The target is the DUF7668 domain-containing protein from Flammeovirga sp. SJP92.

Target sequence: MLMIKEVNTHNLKVVVLHIINTLSQLKFKELLDNLEYDEYYNWTPELLENVISNYGFPEESLGEYRISSISDYNEKIISDNIIDHEDGTYSLDFEVPLNGEMSDLTISIEIRKSDNSYKIVLGNIRVM

Starting nanobody, numbered sequentially along the chain: QVQLVESGGGLVQAGGSLRLSCAASGLTFRILLMGWFRQAPGKEREFVAAIFRNGTAYYADSVKGRFTISRDNSKNTQYLQMNSLKPEDTAVYYCAAQTAVGGFTAEFFDYWGQGTQVTVSS

The two are predicted to dock like this:
């Protein structure tokens, strides 16, 4: 399970980079095996892949969208968008790069206290 | 906001066909997934079919091979072709849309039409 010891901008950047770069390698099952999600979600590797690859509209030439790998993520975006729910949980929404450009496709995660650390919980994927 | 308007419901004999339409308007660029649910009297609303922007489609087992979902993105409209209809298909059919993807159950669809009645007589 993906976990962090402390909720801070640096640790959240490491989490965001891990998620983006795992998805960029098409490792959908591996990501879902290493993240929790609430039981009302019906995430499967196929659904996760399809929400990303089918982001675009069909045109004369088929365009499949793919998350691009990145080496860094803007810490100010993380610090500006983290929400402390004041009950041991936080939430963060972050955009992902598609086909070499940052996009409006957005992944939602929660960060939940678990013993002496925090677990990363996958939420939804949406356009912001 | 997104608005969804269904059409095409009606009365049909068992074995017959109907085609439902759902036109989307408003902030349609936010829609990642469109779909259909149905609700028979006294039952919970159930998933029927869904389609991504590029045309990839999913179906409930009860309708596979009989129903086909399709999409015309230039008109922001989805269609449900229902063939080989059975009395068990009688329900109100709802158009739905997801802007926040996480599953195919009703709670993941954040926009809904008003519904269109489909009645299949034996």
């Amino acid at each position: 399970m993906l976990m962090i010891k402390e909720v801070n901008t640096h640790n959240l950047k490491v989490v965001v980079l891990h998620i983006i770069n795992t998805l960029s390698q098409l490792k959908f099952k591996e990501l879902l095996d290493n993240l929790e999600y609430d039981e009302y979600y019906n995430w499967t590797p196929e659904l996760l892949e399809n929400v990303i690859s089918n982001y675009g509209f069909p045109e004369e030439s088929l365009g499949e969208y793919r998350i691009s790998s990145i080496s860094d993520y803007n810490e100010k975006i993380i610090s500006d968008n983290i929400i402390d729910h004041e009950d041991g949980t936080y939430s963060l929404d972050f955009e992902v790069p598609l086909n070499g450009e940052m996009s409006d496709l957005t992944i939602s995660i929660e960060i939940r206290k678990s013993d002496n650390s925090y677990k990363i919980v996958l939420g939804n994927i949406r356009v912001m | 906001q997104v608005q969804l308007v269904e059409s095409g419901g009606g009365l049909v004999q068992a074995g017959g066909s109907l085609r439902l339409s759902c036109a989307a308007s408003g902030l349609t660029f936010r829609i990642l997934l469109m779909g259909w649910f149905r609700q028979a009297p006294g039952k919970e609303r159930e998933f029927v079919a869904a389609i991504f922007r590029n045309g990839t489609a999913y179906y409930a087992d009860s309708v596979k091979g009989r129903f086909t979902i399709s999409r015309d993105n230039s008109k922001n409209t989805q269609y449900l072709q229902m063939n080989s209809l059975k009395p068990e298909d009688t329900a109100v059919y709802y158009c739905a849309a997801q802007t926040a993807v996480g599953g195919f159950t009703a709670e993941f669809f954040d926009y809904w039409g008003q519904g269109t009645q489909v009645t299949v007589s034996s």

All structures and binding effects described here are computed predictions, and none has been measured.

Step 1 makes the replacement Phe52Leu in the binder's CDR2, and the modelled interface improves. Phe52 lies against Leu47, Asn50, Val51 and Asn54 on a target helix, and leucine keeps all of these but Leu47. A smaller, flexible hydrophobic side chain may fit the helix surface more comfortably than a ring. This design becomes the template, the best so far, on which new replacements are made and judged.

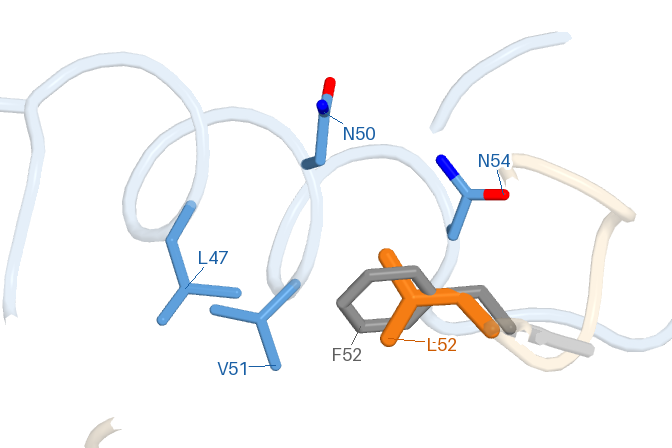
Phe52Leu beside target Leu47, Asn50, Val51 and Asn54, with the old side chain gray, the new one orange and the target's residues blue. These views use one predicted model apiece and draw its polar contacts as dashes; some don't hold up in repeat predictions, and the text doesn't count them.

Step 2 tries Thr56Gln, also in CDR2, and the variant is far less likely to bind, by the model. Thr56 hydrogen-bonds to target Asn54 through both backbone and side chain. With glutamine, no reliable complex is predicted. Its polar group sits farther from the backbone and perhaps cannot make the same close bond.

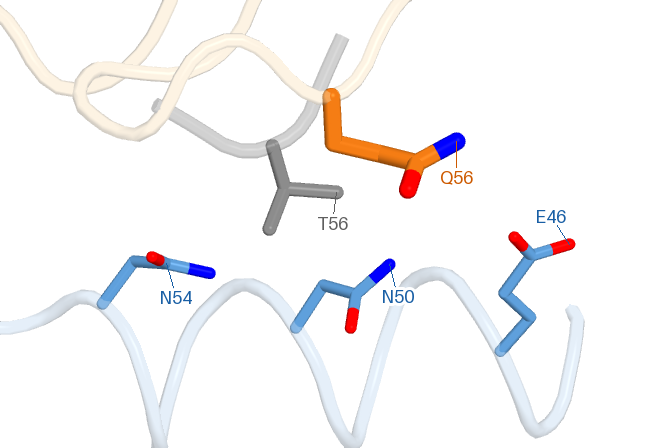
Thr56Gln near target Glu46, Asn50 and Asn54.

Step 3, Tyr58Asn in CDR2, is greatly inferior by the score. In the template, Tyr58 hydrogen-bonds to target Asn50, whereas the variant finds no dependable placement. Asparagine can also form hydrogen bonds, but it probably lacks the reach and broad surface of the ring.

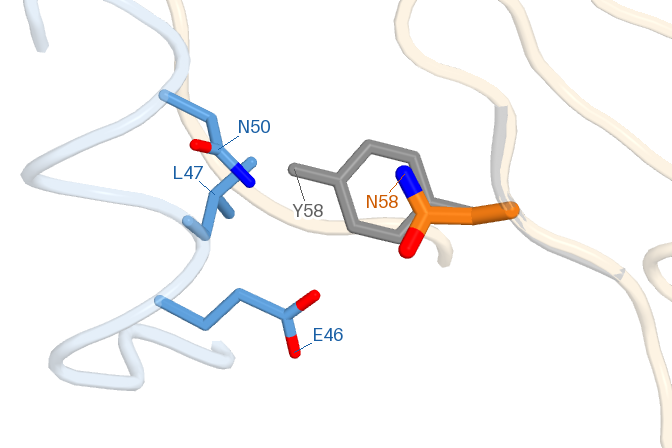
Tyr58Asn laid onto the earlier design's pose, with target Glu46, Leu47 and Asn50.

Step 4 introduces Phe29Arg in CDR1, and the result is more likely to bind, by the model. Phe29 only grazes target Val127. Arginine instead rests against target Phe57 and forms a salt bridge with Glu60, although binder Val101 loses contact with target Trp43. A long, positive side chain seems better suited to this acidic loop than an underused ring. Arg29 joins the template.

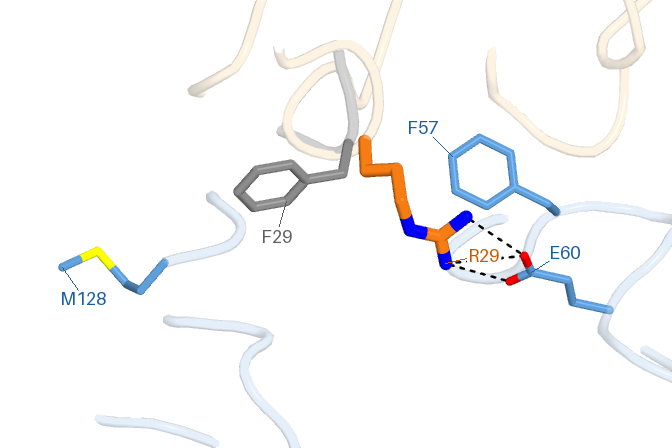
Phe29Arg with target Phe57, Glu60 and Met128.

With Leu52Thr in step 5, the modelled interface deteriorates sharply. Of leucine's target partners, Asn50, Val51 and Asn54, threonine keeps only Asn54. Binder Val101 regains target Trp43, but the backbones of binder Gly55 and Thr56 lose their hydrogen bonds to target Asn54. The shorter, more polar residue apparently covers too little of the helix and unsettles the CDR2 turn.

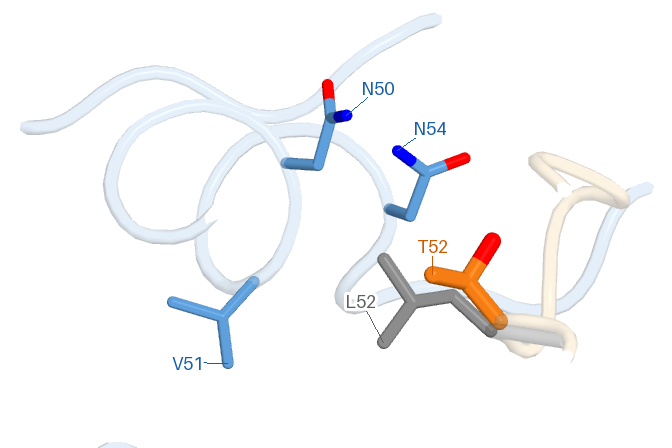
Leu52Thr against target Asn50, Val51 and Asn54.

Step 6 replaces the binder's own CDR2 asparagine, Asn54Asp, and is inferior by the score. Aspartate keeps the packing and backbone hydrogen bond to target Asn54 and adds a side-chain bond. Binder Arg53 and Phe104 also gain contacts, with target Asn54 and Asn42 respectively. However, binder Leu52 leaves target Val51, and Gly55 and Thr56 again lose their backbone bonds. Those losses, and perhaps a negative charge near an acidic target loop, seem to outweigh the gains.

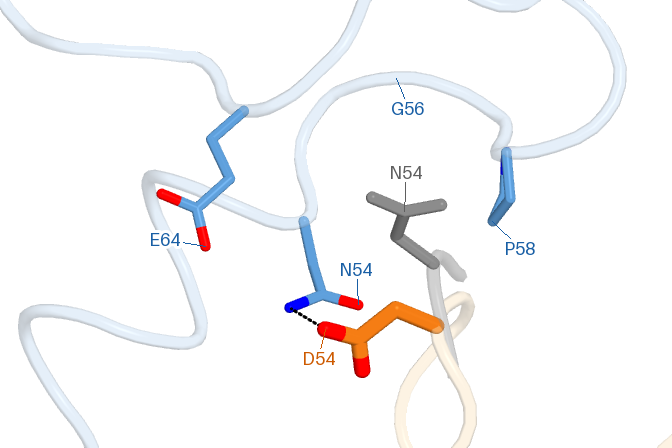
Binder Asn54Asp with target Asn54, Gly56, Pro58 and Glu64.

Step 7 combines Leu33Ala/Tyr58Phe/Asp110Asn, one in each CDR, and the design is much less likely to bind, by the model. No trustworthy complex emerges. Phenylalanine lacks the hydroxyl that Tyr58 offers to target Asn50, while Leu33 and Asp110 have no stable target contacts to lose. This step alone cannot show which replacement is responsible.

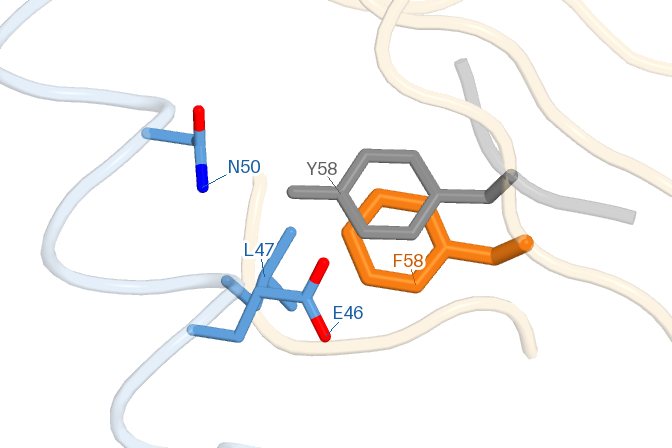
Tyr58Phe near target Glu46, Leu47 and Asn50.

In step 8, Leu32Arg in CDR1, the modelled interface deteriorates severely. Leu32 lies against Arg126 and Val127 on a target strand, and with arginine the binder has no convincing position. A bulky positive group beside target Arg126 is plausibly a poor substitute for hydrophobic packing.

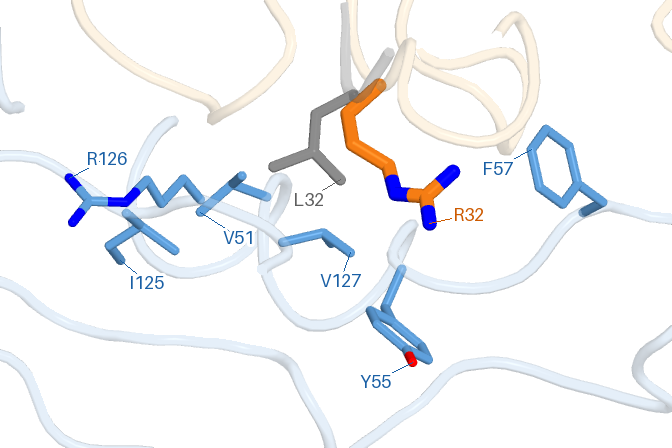
Leu32Arg laid onto the earlier design's pose, with target Val51, Ile125, Arg126 and Val127.

Step 9 tests Leu32Val, which is far inferior by the score. Again no reliable complex forms, although valine is uncharged and hydrophobic. Charge therefore cannot be the whole explanation at this position. Packing against target Arg126 and Val127 seems to need leucine's length and shape.

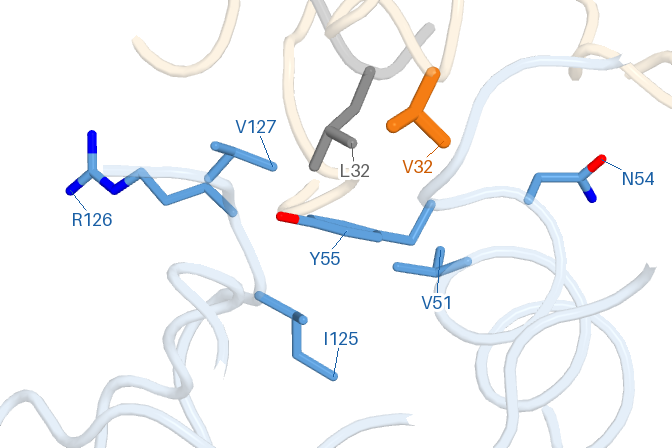
Leu32Val near target Val51, Ile125, Arg126 and Val127.

Step 10 makes Leu52Ile, and the variant is far less likely to bind, by the model. Isoleucine still touches target Asn50 and Asn54 but misses Val51, and the backbone bonds from binder Gly55 and Thr56 to target Asn54 disappear. Isoleucine is the same size as leucine but, like threonine, branches next to the backbone. That shared shape may be what disturbs the turn.

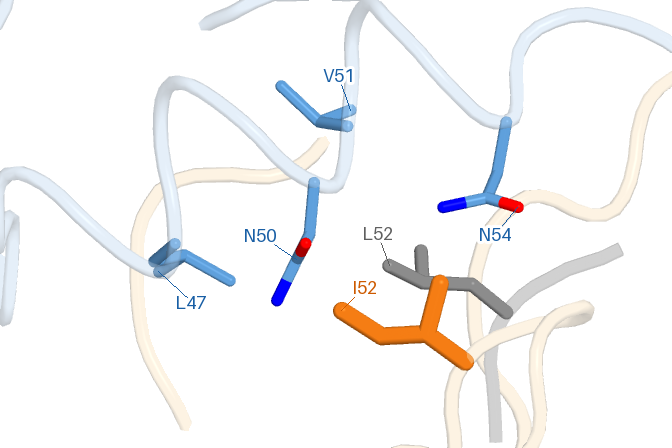
Leu52Ile against target Leu47, Asn50, Val51 and Asn54.

Step 11 brings together Leu32Gly/Gly55Arg/Thr56Ser across CDR1 and CDR2, and the modelled interface deteriorates greatly. The complex can no longer be placed with confidence. Glycine removes the side chain that meets target Arg126 and Val127, and the other replacements alter turn residues that bond to target Asn54. The result agrees with the earlier sensitivity of positions 32 and 56, but the effects cannot be separated.

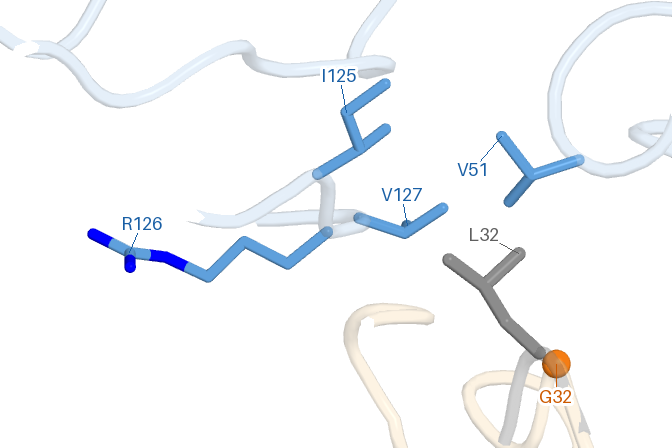
Leu32Gly laid onto the earlier design's pose, with target Val51, Ile125, Arg126 and Val127.

Step 12, Gly102Asn in CDR3, is much inferior by the score. Asparagine preserves glycine's backbone-to-backbone hydrogen bond with target Asn42 and adds packing against Tyr41, Trp43 and Asn124. Yet binder Phe104 loses its backbone bond to target Asn42, and Gly55 its bond to target Asn54. Making room for a side chain may shift the binder, so added local contact need not mean a better fit.

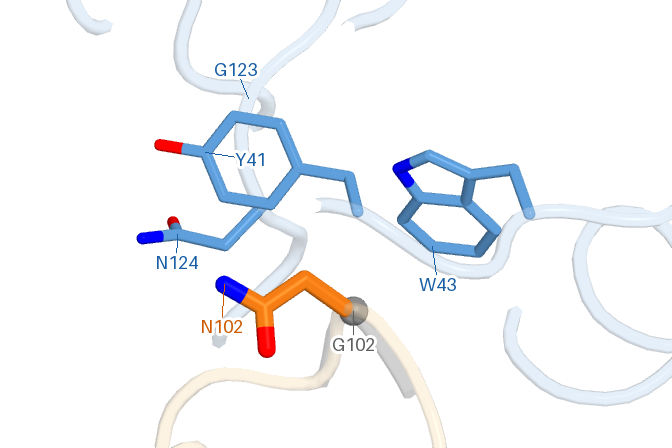
Gly102Asn among target Tyr41, Trp43, Gly123 and Asn124.

Step 13 applies Leu33Ala/Tyr58Phe/Thr105Pro, again one in each CDR, and the design is superior by the score. Phe58 gives up tyrosine's hydrogen bond to target Asn50 and lies against Glu46 and Leu47, while binder Thr56 gains a bond to Asn50. Ala33 has no stable target contact, and Pro105, like threonine, only brushes target Tyr40 and Asn42. Binder Arg29 loses target Phe57 and Glu60, and Leu52 loses Val51, so those contacts appear dispensable here.

This design differs from that of step 7 only in having Pro105 and keeping Asp110. The shared replacements are thus tolerated in this setting, and the gap may reflect proline stiffening CDR3, Asp110 supporting the loop, or both. No single replacement can take the credit, and all three enter the template.

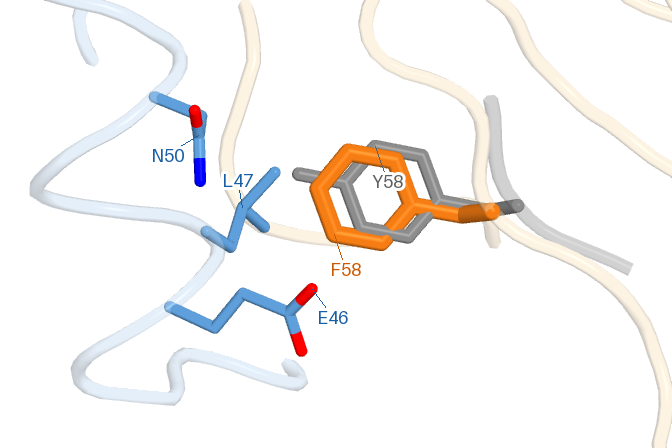
Tyr58Phe beside target Glu46, Leu47 and Asn50.

Step 14 makes Thr56Lys/Gly102Trp/Pro105Met in CDR2 and CDR3, and the variant is much less likely to bind, by the model. Lys56 forms a salt bridge with target Glu46 but gives up threonine's side-chain bonds to Asn50 and Asn54. Trp102 keeps the backbone bond to target Asn42 and adds packing on Tyr41, Gly123 and Asn124, while Met105 only skims Tyr40. Further packing appears elsewhere, though binder Asn54 loses its backbone bond to target Asn54. The cause is not isolated, but positions 56 and 102 have each already fared poorly with a larger residue.

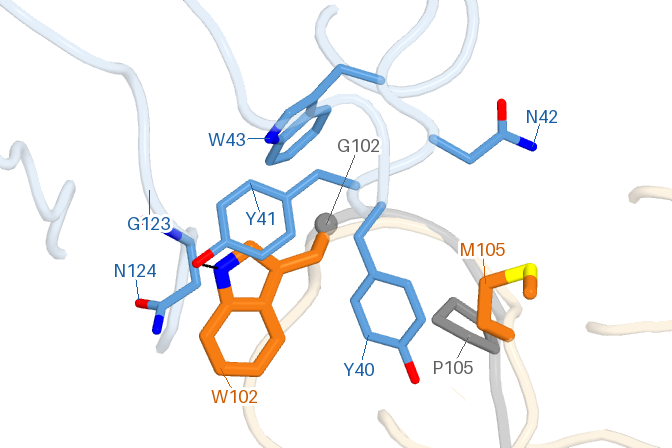
Gly102Trp and Pro105Met with target Tyr40, Tyr41, Asn42, Trp43, Gly123 and Asn124.

With the binder replacement Asn54Gln in step 15, the modelled interface improves. Glutamine retains the packing and backbone bond to target Asn54, and also reaches Pro58 and hydrogen-bonds to the backbone of Gly56. Its extra methylene apparently carries a neutral amide to the loop beyond the helix without disturbing the CDR2 turn. Gln54 is kept in the template.

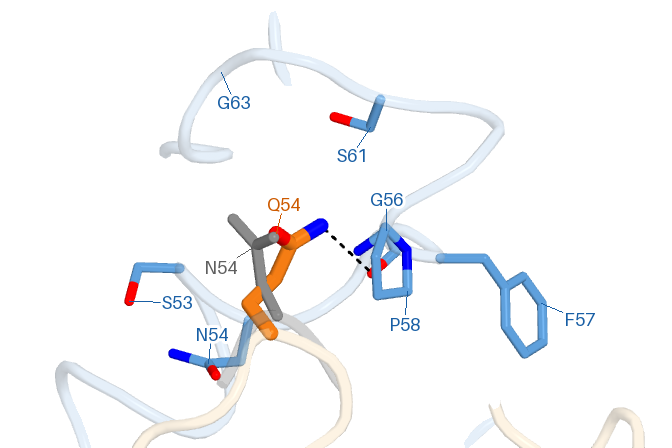
Binder Asn54Gln with target Asn54, Gly56, Phe57 and Pro58.

Step 16, Gln54Leu, is inferior by the score. Leucine stays on target Asn54 and touches Glu64, but loses Pro58 and cannot make the side-chain bond to Gly56. Binder Gly55 and Thr56 also lose their hydrogen bonds to target Asn54, and new contacts from binder Arg30 to target Tyr55 and Gly56 do not make up the difference. Together with the aspartate result, this suggests that the position prefers a neutral amide.

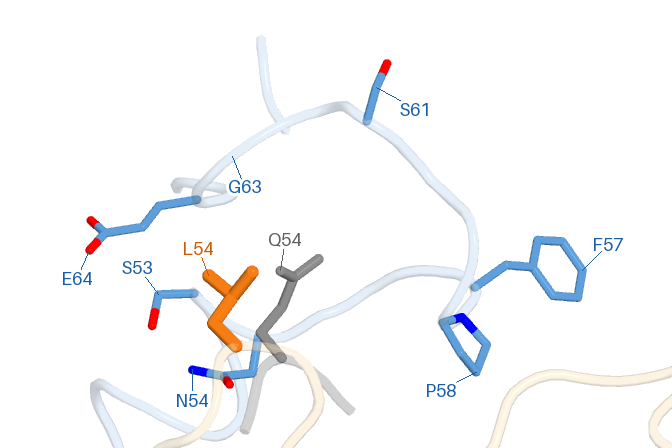
Gln54Leu with target Asn54, Phe57, Pro58 and Glu64.

Step 17 tries Arg30Lys in CDR1, and the design is about as likely to bind, by the model. Arg30 packs against target Val127 and hydrogen-bonds to its backbone, but sits near the like charge of target Arg126. Lysine makes only glancing contact with Val127 and Met128. Lost contact and eased repulsion may roughly cancel, and the template keeps Arg30.

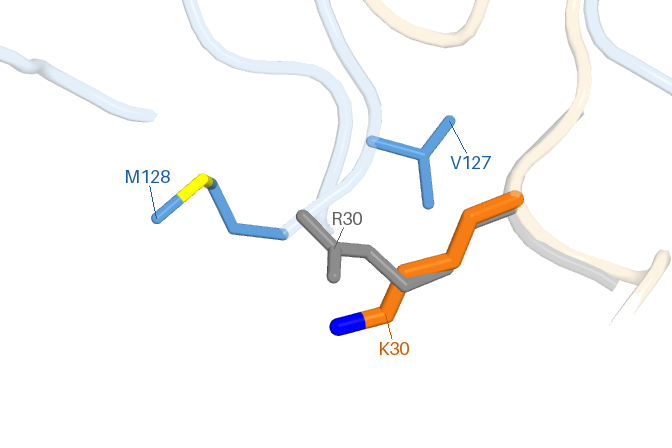
Arg30Lys near target Val127 and Met128.

In step 18, Leu52Asp, the modelled interface deteriorates drastically. Leucine rests on target Asn50 and Asn54, whereas aspartate yields no credible complex. Covering this helix with a short, charged group probably costs both packing and the group's contact with water.

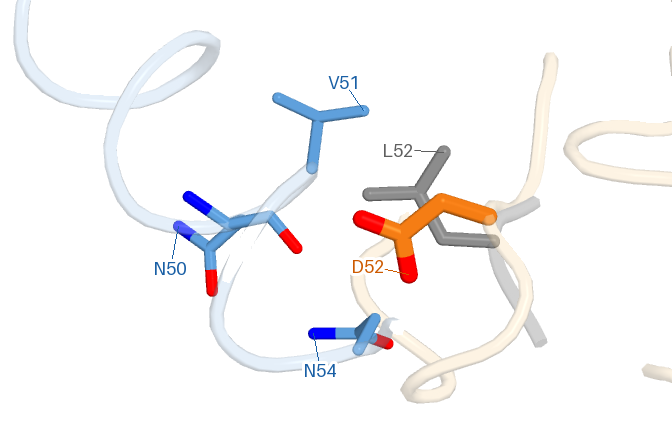
Leu52Asp laid onto the earlier design's pose, with target Asn50, Val51 and Asn54.

The best design overall is the template from step 15, which carries Phe29Arg/Leu33Ala/Phe52Leu/Asn54Gln/Tyr58Phe/Thr105Pro. It is far superior to the starting nanobody by the score, and its interface is predicted with confidence.

Final sequence: QVQLVESGGGLVQAGGSLRLSCAASGLTRRILAMGWFRQAPGKEREFVAAILRQGTAFYADSVKGRFTISRDNSKNTQYLQMNSLKPEDTAVYYCAAQTAVGGFPAEFFDYWGQGTQVTVSS

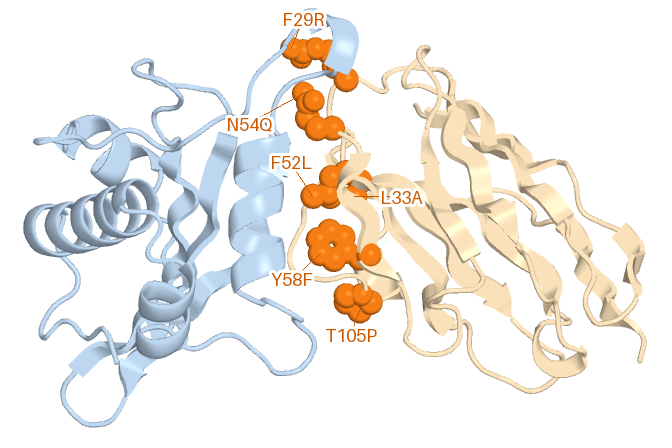
The whole final complex, with the target pale blue, the binder pale orange and the side chains that differ from the start as orange spheres.

The predictions favor a binder whose CDR2 fits closely along the target helix from Glu46 to Asn54. That means leucine at binder position 52, glutamine at 54 reaching target Gly56 and Pro58, and a Gly55–Thr56 turn that keeps its hydrogen bonds to target Asn54. At 58 they favor an aromatic ring, which need not carry a hydroxyl. In CDR1 they favor leucine at 32 against target Arg126, accept arginine or lysine at 30, and prefer arginine to phenylalanine at 29, although its salt bridge does not persist. In CDR3 they favor glycine at 102, bonded through its backbone to target Asn42.

Other binder contacts in the final model go untested. Arg53 meets target Tyr55 and Phe57, and framework Lys75 pairs with Glu59. Ala100 lies against target Asn124 and Arg126, and Val101 against Leu47 and Val51, with a backbone bond to Ile125. Phe104 covers target Leu47, and Phe108 rests on Tyr40 and Tyr41.

The predictions disfavor shorter or charged residues at binder position 32, acidic or beta-branched ones at 52, aspartate or leucine at 54, longer side chains at 56, asparagine at 58 and added bulk at 102. Across these steps, they favor preserving side-chain shape and the backbone hydrogen bonds to the target over simply adding contacts.